The target was a phage protein from Enterobacteriaceae, possibly a single domain of a longer chain, with the sequence: MTHTVTRLLPEAFERLAAIKAKYPDMKHTALVGELLKESVSLTPFDNVKGVAEGSKAIRITTGQLELLKAQSAVAGCSMIQVLSAKVHQLADKLEV

The site centred on a helical stretch running from P10 to K22, where the nonpolar F13, L16, A17, A18 and A21 lay among the charged E14, R15 and K20. It also took in P24, H28, the strand residues V5 and K56 to R59, and the C-terminal E95 and V96.

The binder was a nanobody, numbered here sequentially along its chain, with the starting sequence: EVQLVESGGGLVQPGGSLTLSCAASGFTLEVIIEAWYRQAPGKKRELVAGITLQGLLVYMDSVKGRFTISRDNAKNSVYLQMNSLRAEDTAVYYCARVVDDPDDDTFKTHWGQGTLVTVSS

Computed backbone of the complex, before any changes:
């Protein structure tokens, strides 16, 4: 399995860590898979507030990254914005 | 070598209070979450309370308003103040740290040995 990294805004990274803490037996690749299933409603003019300074790397498989790239292209938003929004949506759904 | 050492467990009557402490040492990776978990006999280990690097607090619903997690960075310690204890709070309580490990699956959890809390008449 080939891995690389992608990035999250700091607040999303902390919420992802909180999801992992609530479900400690969930494997990381499975957690990222659940994130990629979340639908988010962003437009090119929507920016998740925060700065790329302090963004955090997370591991992702190359196959999952290709999916995220495709989702980013469809949304017209950066990968970091798309994935960070998905984290917040999943965290809300899981009440974290 | 990383260590998490819990203390403060014991026997307490319903309605009573306990403070759990966890002292950490040997951690070199960035700590993202400091947390308490508990495990009752025959049940899965569950998150009780957590505090993130930025100070976000997470509590399980059944302990909200009764338990408080706090952190003392100077002492490299985390605490769980447990008030209004009930029989269902009886469990082994584990201190845990979730660290950012870029050479692993990003999040790695380190566990303490556990401290028993018994709430009984």
């Amino acid at each position: 399995m080939t891995h690389t990294v992608t990035r999250l805004l700091p607040e999303a990274f902390e919420r992802l860590a909180a999801i992992k803490a609530k479900y400690p037996d969930m494997k990381h690749t499975a957690l990222v898979g659940e994130l990629l299933k979340e639908s988010v409603s962003l437009t090119p003019f929507d920016n998740v507030k925060g700065v790329a300074e302090g963004s955090k790397a997370i591991r992702i498989t190359t196959g999952q990254l290709e999916l995220l790239k495709a989702q980013s292209a469809v949304a017209g938003c950066s990968m970091i914005q798309v994935l960070s929004a998905k984290v917040h949506q999943l965290a809300d759904k899981l009440e974290v | 070598e990383v260590q998490l050492v819990e203390s403060g467990g014991g026997l307490v009557q319903p309605g009573g209070s306990l403070t759990l402490s966890c002292a950490a040492s040997g951690f070199t990776l960035e700590v993202i979450i400091e947390a308490w978990y508990r495990q009752a006999p025959g049940k899965k280990r569950e998150l009780v309370a957590g505090i993130t690097l930025q100070g976000l607090l997470v509590y399980m619903d059944s302990v909200k308003g009764r338990f408080t997690i706090s952190r003392d960075n100077a002492k490299n310690s985390v605490y769980l103040q447990m008030n209004s204890l009930r029989a269902e709070d009886t469990a082994v309580y584990y201190c845990a740290r979730v660290v950012d490990d870029p050479d692993d699956d990003t999040f790695k959890t380190h566990w303490g040995q556990g401290t028993l809390v018994t709430v009984s008449s």

All structures and outcomes described here were predicted by computation, and none was checked by experiment. In the starting complex, CDR1 rested on the target helix through I32 and I33, while T52 and Q54 in CDR2 hydrogen-bonded to target E14. In CDR3, F107 lay against the helix and T106 reached the strand. Binder E30 and D100 formed salt bridges with target K56. Each step applied one or more substitutions to the running best and was judged against it.

The first step, F107E, reduced predicted binding. The phenylalanine had contacted target F13, L16, A17 and K20, and with glutamate in its place the complex could not be modelled reliably. A carboxylate is costly to remove from water, and the nearby target lysine was probably too little compensation on a mostly nonpolar surface.

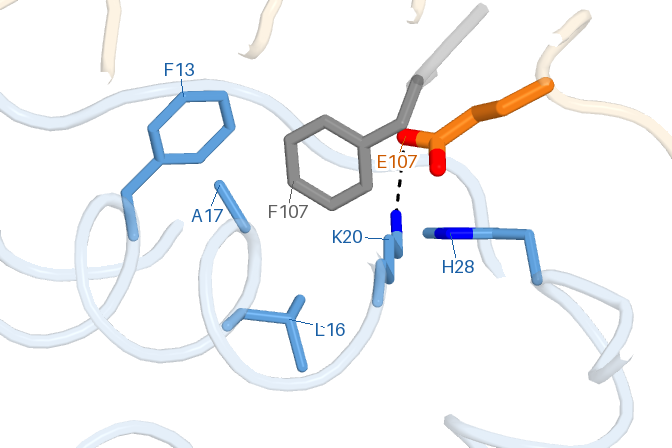
Binder substitution F107E beside target F13, L16, A17, K20 and H28, with the old side chain in gray, the new one in orange and target residues in blue. Each close-up shows one of several predicted models, with close polar atoms joined by dashes; only those that persist from model to model count as bonds in the text.

The combination L29D/E34M/D105A/K108P ranked worse than the starting design. Of these binder residues, only D105 in CDR3 had held a steady contact, lying against target H28 and sharing a backbone hydrogen bond with it. The variant had no dependable placement. Changes away from the interface can still disturb loop shape, as a proline or a new charge might, so the loss could not be assigned to D105A.

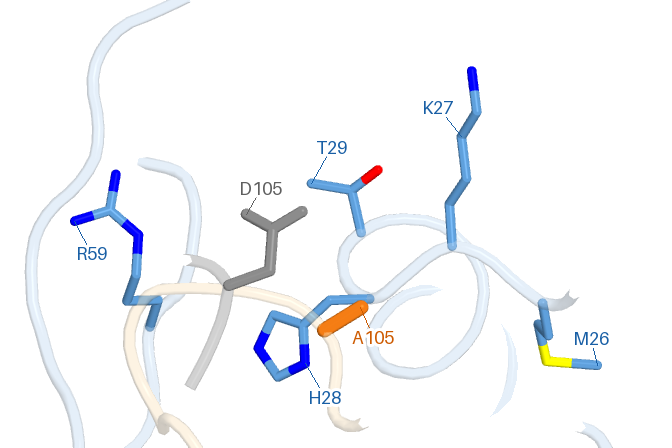
D105A near target M26, K27, H28, T29 and R59, with the variant overlaid on the earlier design's pose.

For E30K/I33Y/L53F/D100S, the predicted effect was negative. The step removed both acidic partners of target K56 and gave one of those positions a like charge. It also put a bulky tyrosine where binder I33 had fitted against target A17 and A18, and enlarged binder L53, which had only grazed target E14. Repulsion and crowding were both plausible, but the binding geometry was too uncertain to distinguish them.

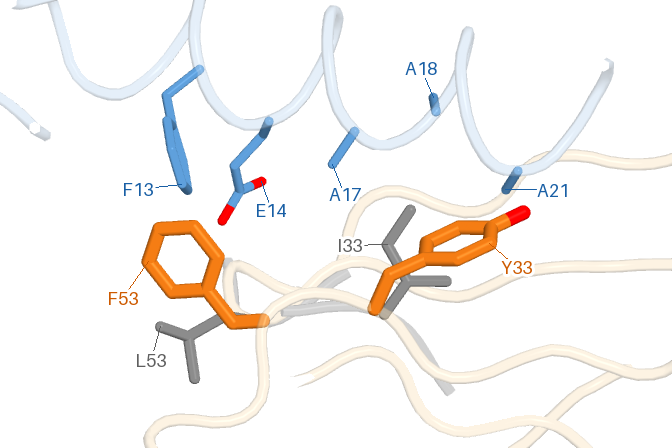
I33Y and L53F, superimposed on the earlier pose, with target F13, E14, A17, A18 and A21.

With F107Y, predicted affinity decreased. Tyrosine adds only a hydroxyl to the ring that had lain against target F13, L16, A17 and K20, yet no convincing arrangement of the complex emerged. This suggested that the patch had little room for the extra atom, or no suitable hydrogen-bonding partner for it.

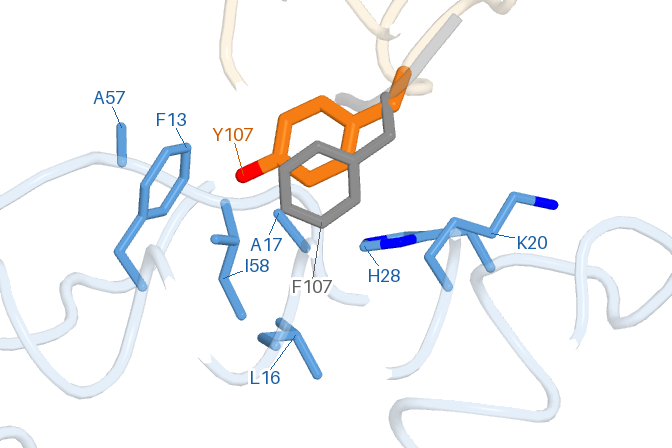
F107Y, placed on the earlier pose, among target residues including F13, L16, A17 and K20.

The CDR1 substitution I32Q left predicted binding essentially unchanged. Glutamine touched target F13 as isoleucine had, presumably through its methylene groups. Binder I33 gained contact with target A21, and framework residues Y37 and W111 with target P24, but these brought no net advantage. The starting design remained the running best.

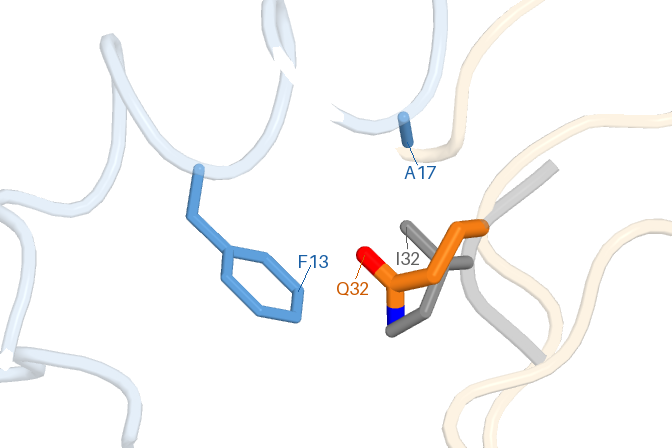
I32Q next to target F13 and A17.

D105F, in CDR3, greatly improved predicted binding. Whereas the aspartate had sat at target H28, the phenylalanine lay against target V5, A57, I58 and R59, and its main chain hydrogen-bonded to that of R59. Binder T106 gave up its own bond to the R59 backbone and settled against target H28 and R59, while binder W111 reached target P24. The likely explanation was that a hydrophobic side chain anchored the loop on the strand surface, burying nonpolar area that aspartate could not use. This variant became the running best.

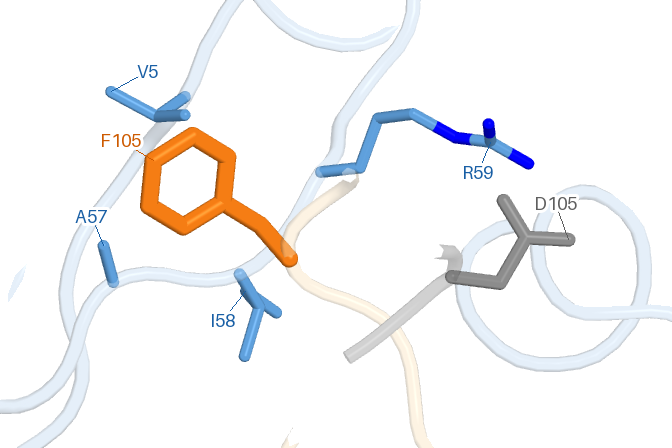
D105F with target V5, A57, I58 and R59, the old binder being overlaid on the new pose.

On that background, F107G ranked far worse. Glycine left no side chain to cover target F13, L16, A17 and K20, and the nanobody could no longer be positioned with confidence. The new anchor at binder position 105 apparently could not replace the one on the helix, and added loop flexibility may have compounded the loss.

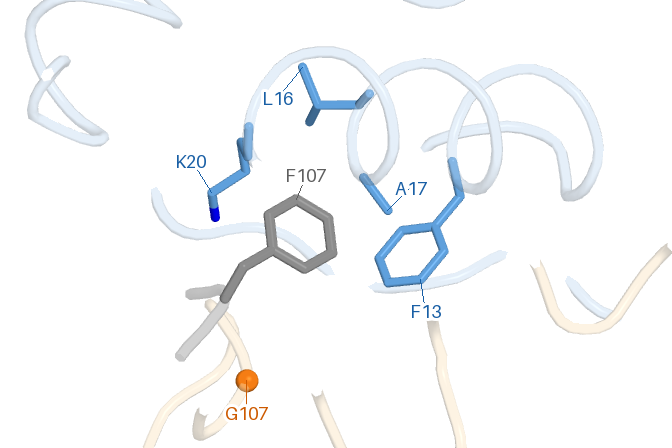
F107G opposite target F13, L16, A17 and K20.

Predicted affinity increased with Q54R/D104E. In CDR2, arginine kept the glutamine's contact and backbone hydrogen bond with target E14, added a salt bridge to it and extended to target E11. In CDR3, where aspartate had scarcely reached target R59, the longer glutamate made a salt bridge and a backbone hydrogen bond with it. Each substitution matched a target charge with its opposite, so either could have contributed. Both were carried forward.

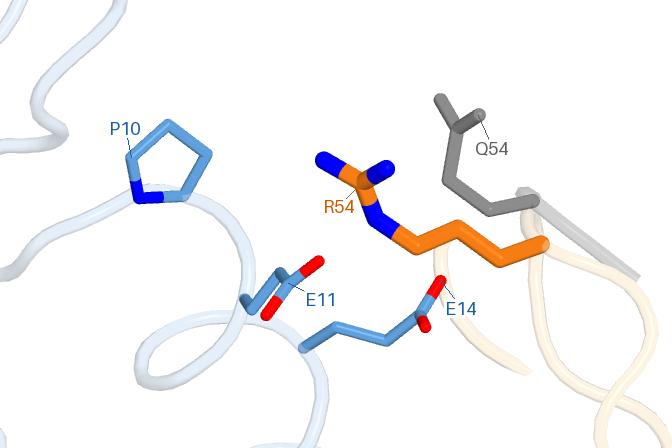
Q54R alongside target P10, E11 and E14.

L53V/V98L/D100R/F107I ranked about level with the running best and was not retained. Binder I107 covered the same helix residues as phenylalanine, and L98 lay against target K20 and A21, whereas valine had only skimmed the helix. On the other hand, binder position 53 lost a backbone hydrogen bond to target E14, and R100 stayed on target F13 without the salt bridge to K56. Gains and losses may have cancelled, but an aromatic ring at 107 did not appear essential.

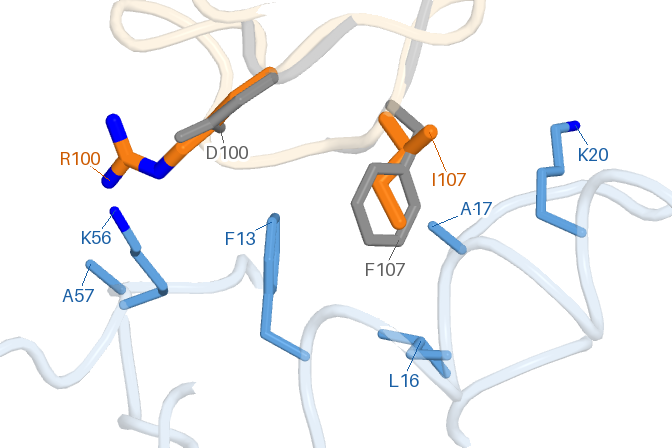
F107I and D100R with target F13, L16, A17, K20, K56 and A57.

The pair I33E/D100Y had a strongly negative predicted effect. Binder I33 had covered target A17 and A18, and D100 had touched target F13 while pairing with K56. No reliable model of the new contacts was obtained. Placing a charge against alanines, which offer it no polar side-chain partner, was a plausible cause, although the tyrosine's share could not be separated.

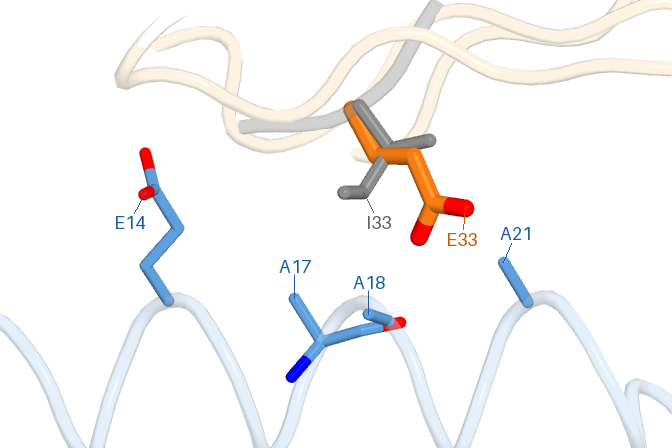
I33E facing target E14, A17, A18 and A21, with the variant superimposed on the earlier pose.

V58I, in the binder's CDR2, improved predicted binding. Valine had made only glancing contact with target V96, and isoleucine, larger by a methylene group, also brushed target A18 and E95. It may have filled space at the rim of the interface, but such light contacts did not fully explain the gain. The substitution joined the running best.

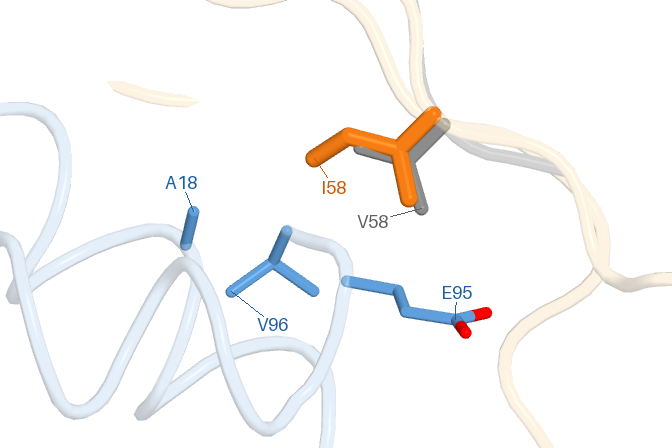
Binder V58I near target A18, E95 and V96.

After T109K in CDR3, predicted affinity decreased sharply. Threonine had been marginally in touch with target K20, and lysine was similarly marginal at target P24. Elsewhere, binder Y37 and W111 both lost contact with P24, while binder K44 gained a salt bridge to target D25 and binder I58 closed on target A18. The long, charged side chain may have displaced the framework from the proline, at a cost that the new contacts did not repay.

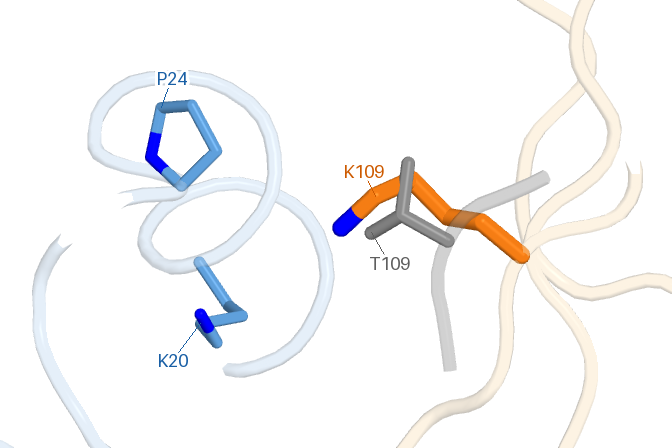
T109K with target K20 and P24.

The step T52K/D100E/F105V/F107V reduced predicted binding. Binder T52 had hydrogen-bonded to target E14, whereas lysine sat near the like charge of target R15, and binder R54 also loosened its hold on E14. The smaller valines no longer reached target V5 from position 105 or target L16 from position 107. Binder E100 kept the salt bridge to target K56, but E30 lost its own. Both the charge mismatch and the thinner hydrophobic cover could have mattered.

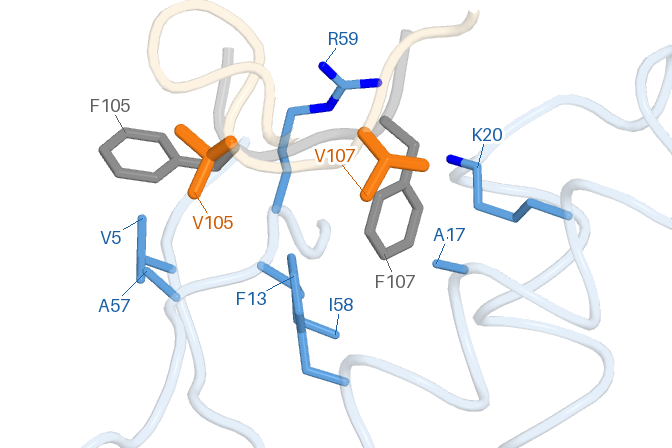
F105V and F107V against target V5, F13, A17, K20 and A57 to R59.

L56W/E104H made no appreciable difference to predicted binding, and the running best was kept. At binder position 56 in CDR2, a faint contact with target V96 gave way to an equally faint one with target E14. Histidine at 104 preserved the backbone hydrogen bond to target R59 but not the salt bridge, and binder T106 lost contact with R59. The result hinted that this salt bridge contributed little.

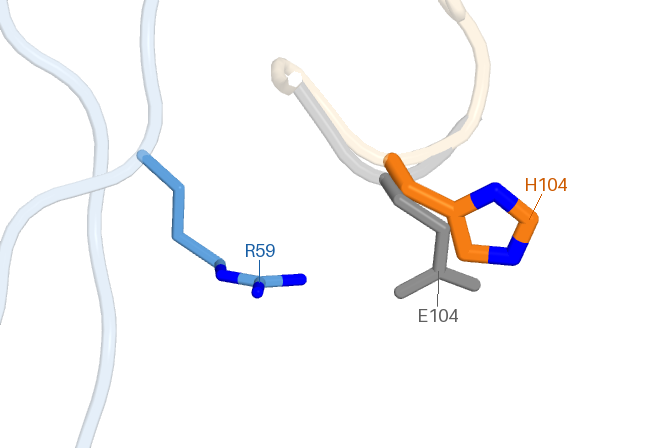
E104H beside target R59.

The variant E30F/D100W/F105T/F107M ranked worse. Neither acidic partner of target K56 remained: binder F30 found no stable contact, although W100 lay on target F13 and hydrogen-bonded to the A57 backbone. Binder T105 retained the main-chain bond to target R59 but no longer nestled against that residue, and E104 lost its salt bridge there. Binder M107 did not contact target K20. With losses so dispersed, no single substitution could be held responsible.

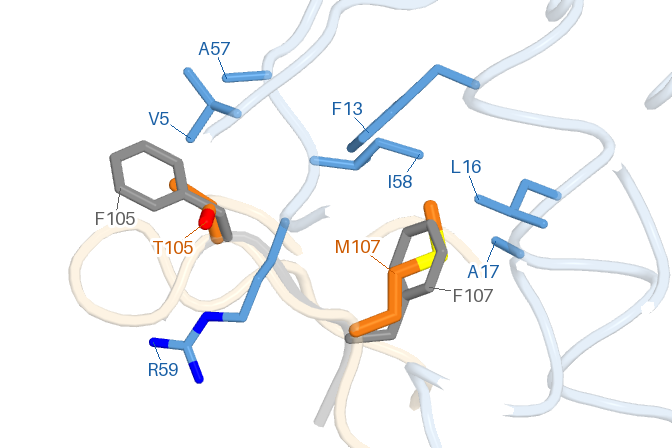
F105T and F107M with target V5, F13, L16, A17 and A57 to R59.

The predicted effect of the charge reversal E104R was neutral, and it was not adopted. Arginine lost both the salt bridge and the backbone hydrogen bond that glutamate had made with target R59, and remained only loosely beside it. Surface ion pairs often yield little because water competes for both partners. By inference, the earlier gain from Q54R/D104E owed more to position 54, although Q54R was never tested alone.

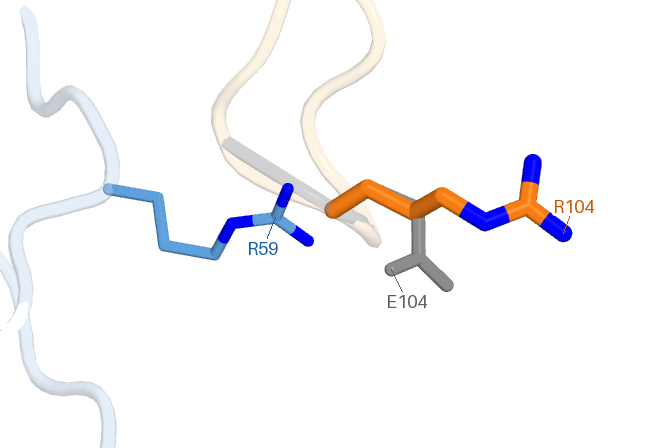
E104R and target R59.

Predicted binding was reduced by I33V/E104D/F105G/T106G, which shortened every side chain it changed. Binder V33 kept target A17 but lost A18, and D104 had no persistent partner. The glycines only skimmed target H28 and, from position 105, R59, so the phenylalanine's cover of the strands and its main-chain hydrogen bond both disappeared. Loss of that anchor was a reasonable explanation, though the step did not isolate it.

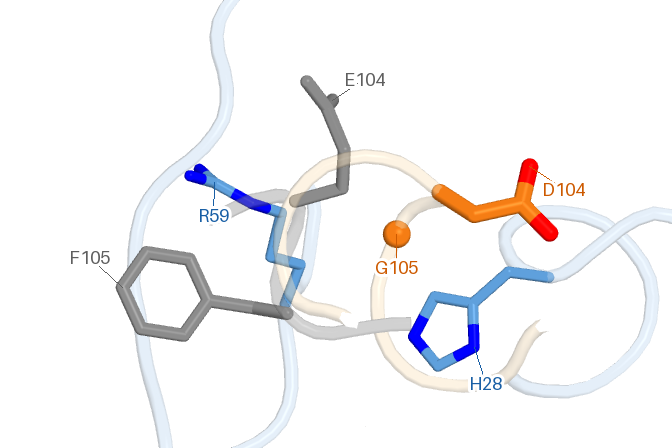
F105G and E104D near target H28 and R59, with the old binder superimposed on the new pose.

L56R/D100N/F105L/F107L ranked better and became the running best. Each leucine contacted the same target residues as the phenylalanine it replaced, and L105 kept the main-chain bond to target R59. Binder R56 turned a faint contact with target V96 into a hydrogen bond to its backbone, despite lying near the positive target R15. Binder N100 stayed on target F13 without the K56 salt bridge, framework L47 gained target A21, and binder L53 lost its backbone bond to target E14. The new hydrogen bond or a better fit of the leucines might have produced the gain, but their contributions were not separable.

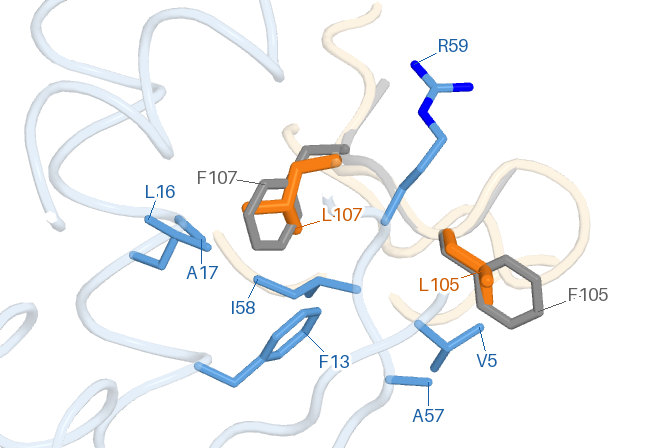
F105L and F107L against target V5, F13, L16, A17 and A57 to R59.

This variant was the best overall and ranked far better than the starting design in predicted binding. It carried Q54R/L56R/V58I/D100N/D104E/D105L/F107L, its interface was modelled with confidence, and its sequence was: EVQLVESGGGLVQPGGSLTLSCAASGFTLEVIIEAWYRQAPGKKRELVAGITLRGRLIYMDSVKGRFTISRDNAKNSVYLQMNSLRAEDTAVYYCARVVNDPDELTLKTHWGQGTLVTVSS

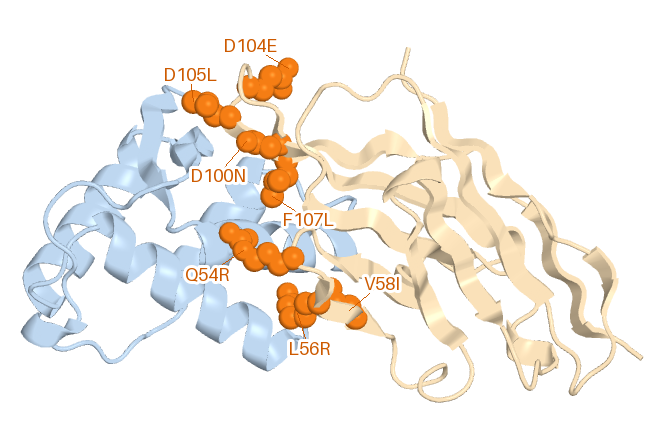
The whole final complex, with the target in pale blue, the binder in pale orange and the side chains that differ from the start as orange spheres.

Taken together, the predictions favored a binder with substantial hydrophobic side chains at CDR3 positions 105 and 107. Position 105 covered target V5 and A57 to R59 while pairing with the R59 backbone, and position 107 covered target F13, L16, A17 and K20. Phenylalanine or leucine served at both, and isoleucine appeared tolerable at 107. Around these anchors, the favored designs kept binder I33 on the helix alanines, T52 and R54 at target E14, the acidic E30 at target K56, and the aromatic Y37 and W111 at target P24. Isoleucine was preferred to valine at binder position 58. Binder position 104 accepted either charge, 32 accepted glutamine, and 100 did not have to remain acidic.

The predictions disfavored glutamate, tyrosine or glycine at binder position 107 and lysine at 109, each tested alone. Less certainly, because the evidence came from combined substitutions, they argued against small side chains at the anchors, a charged or bulky residue at 33, lysine at 52, and removal of both acidic partners of target K56. They favored keeping the nonpolar patches on the helix and strands covered, with polar contacts added around their edges.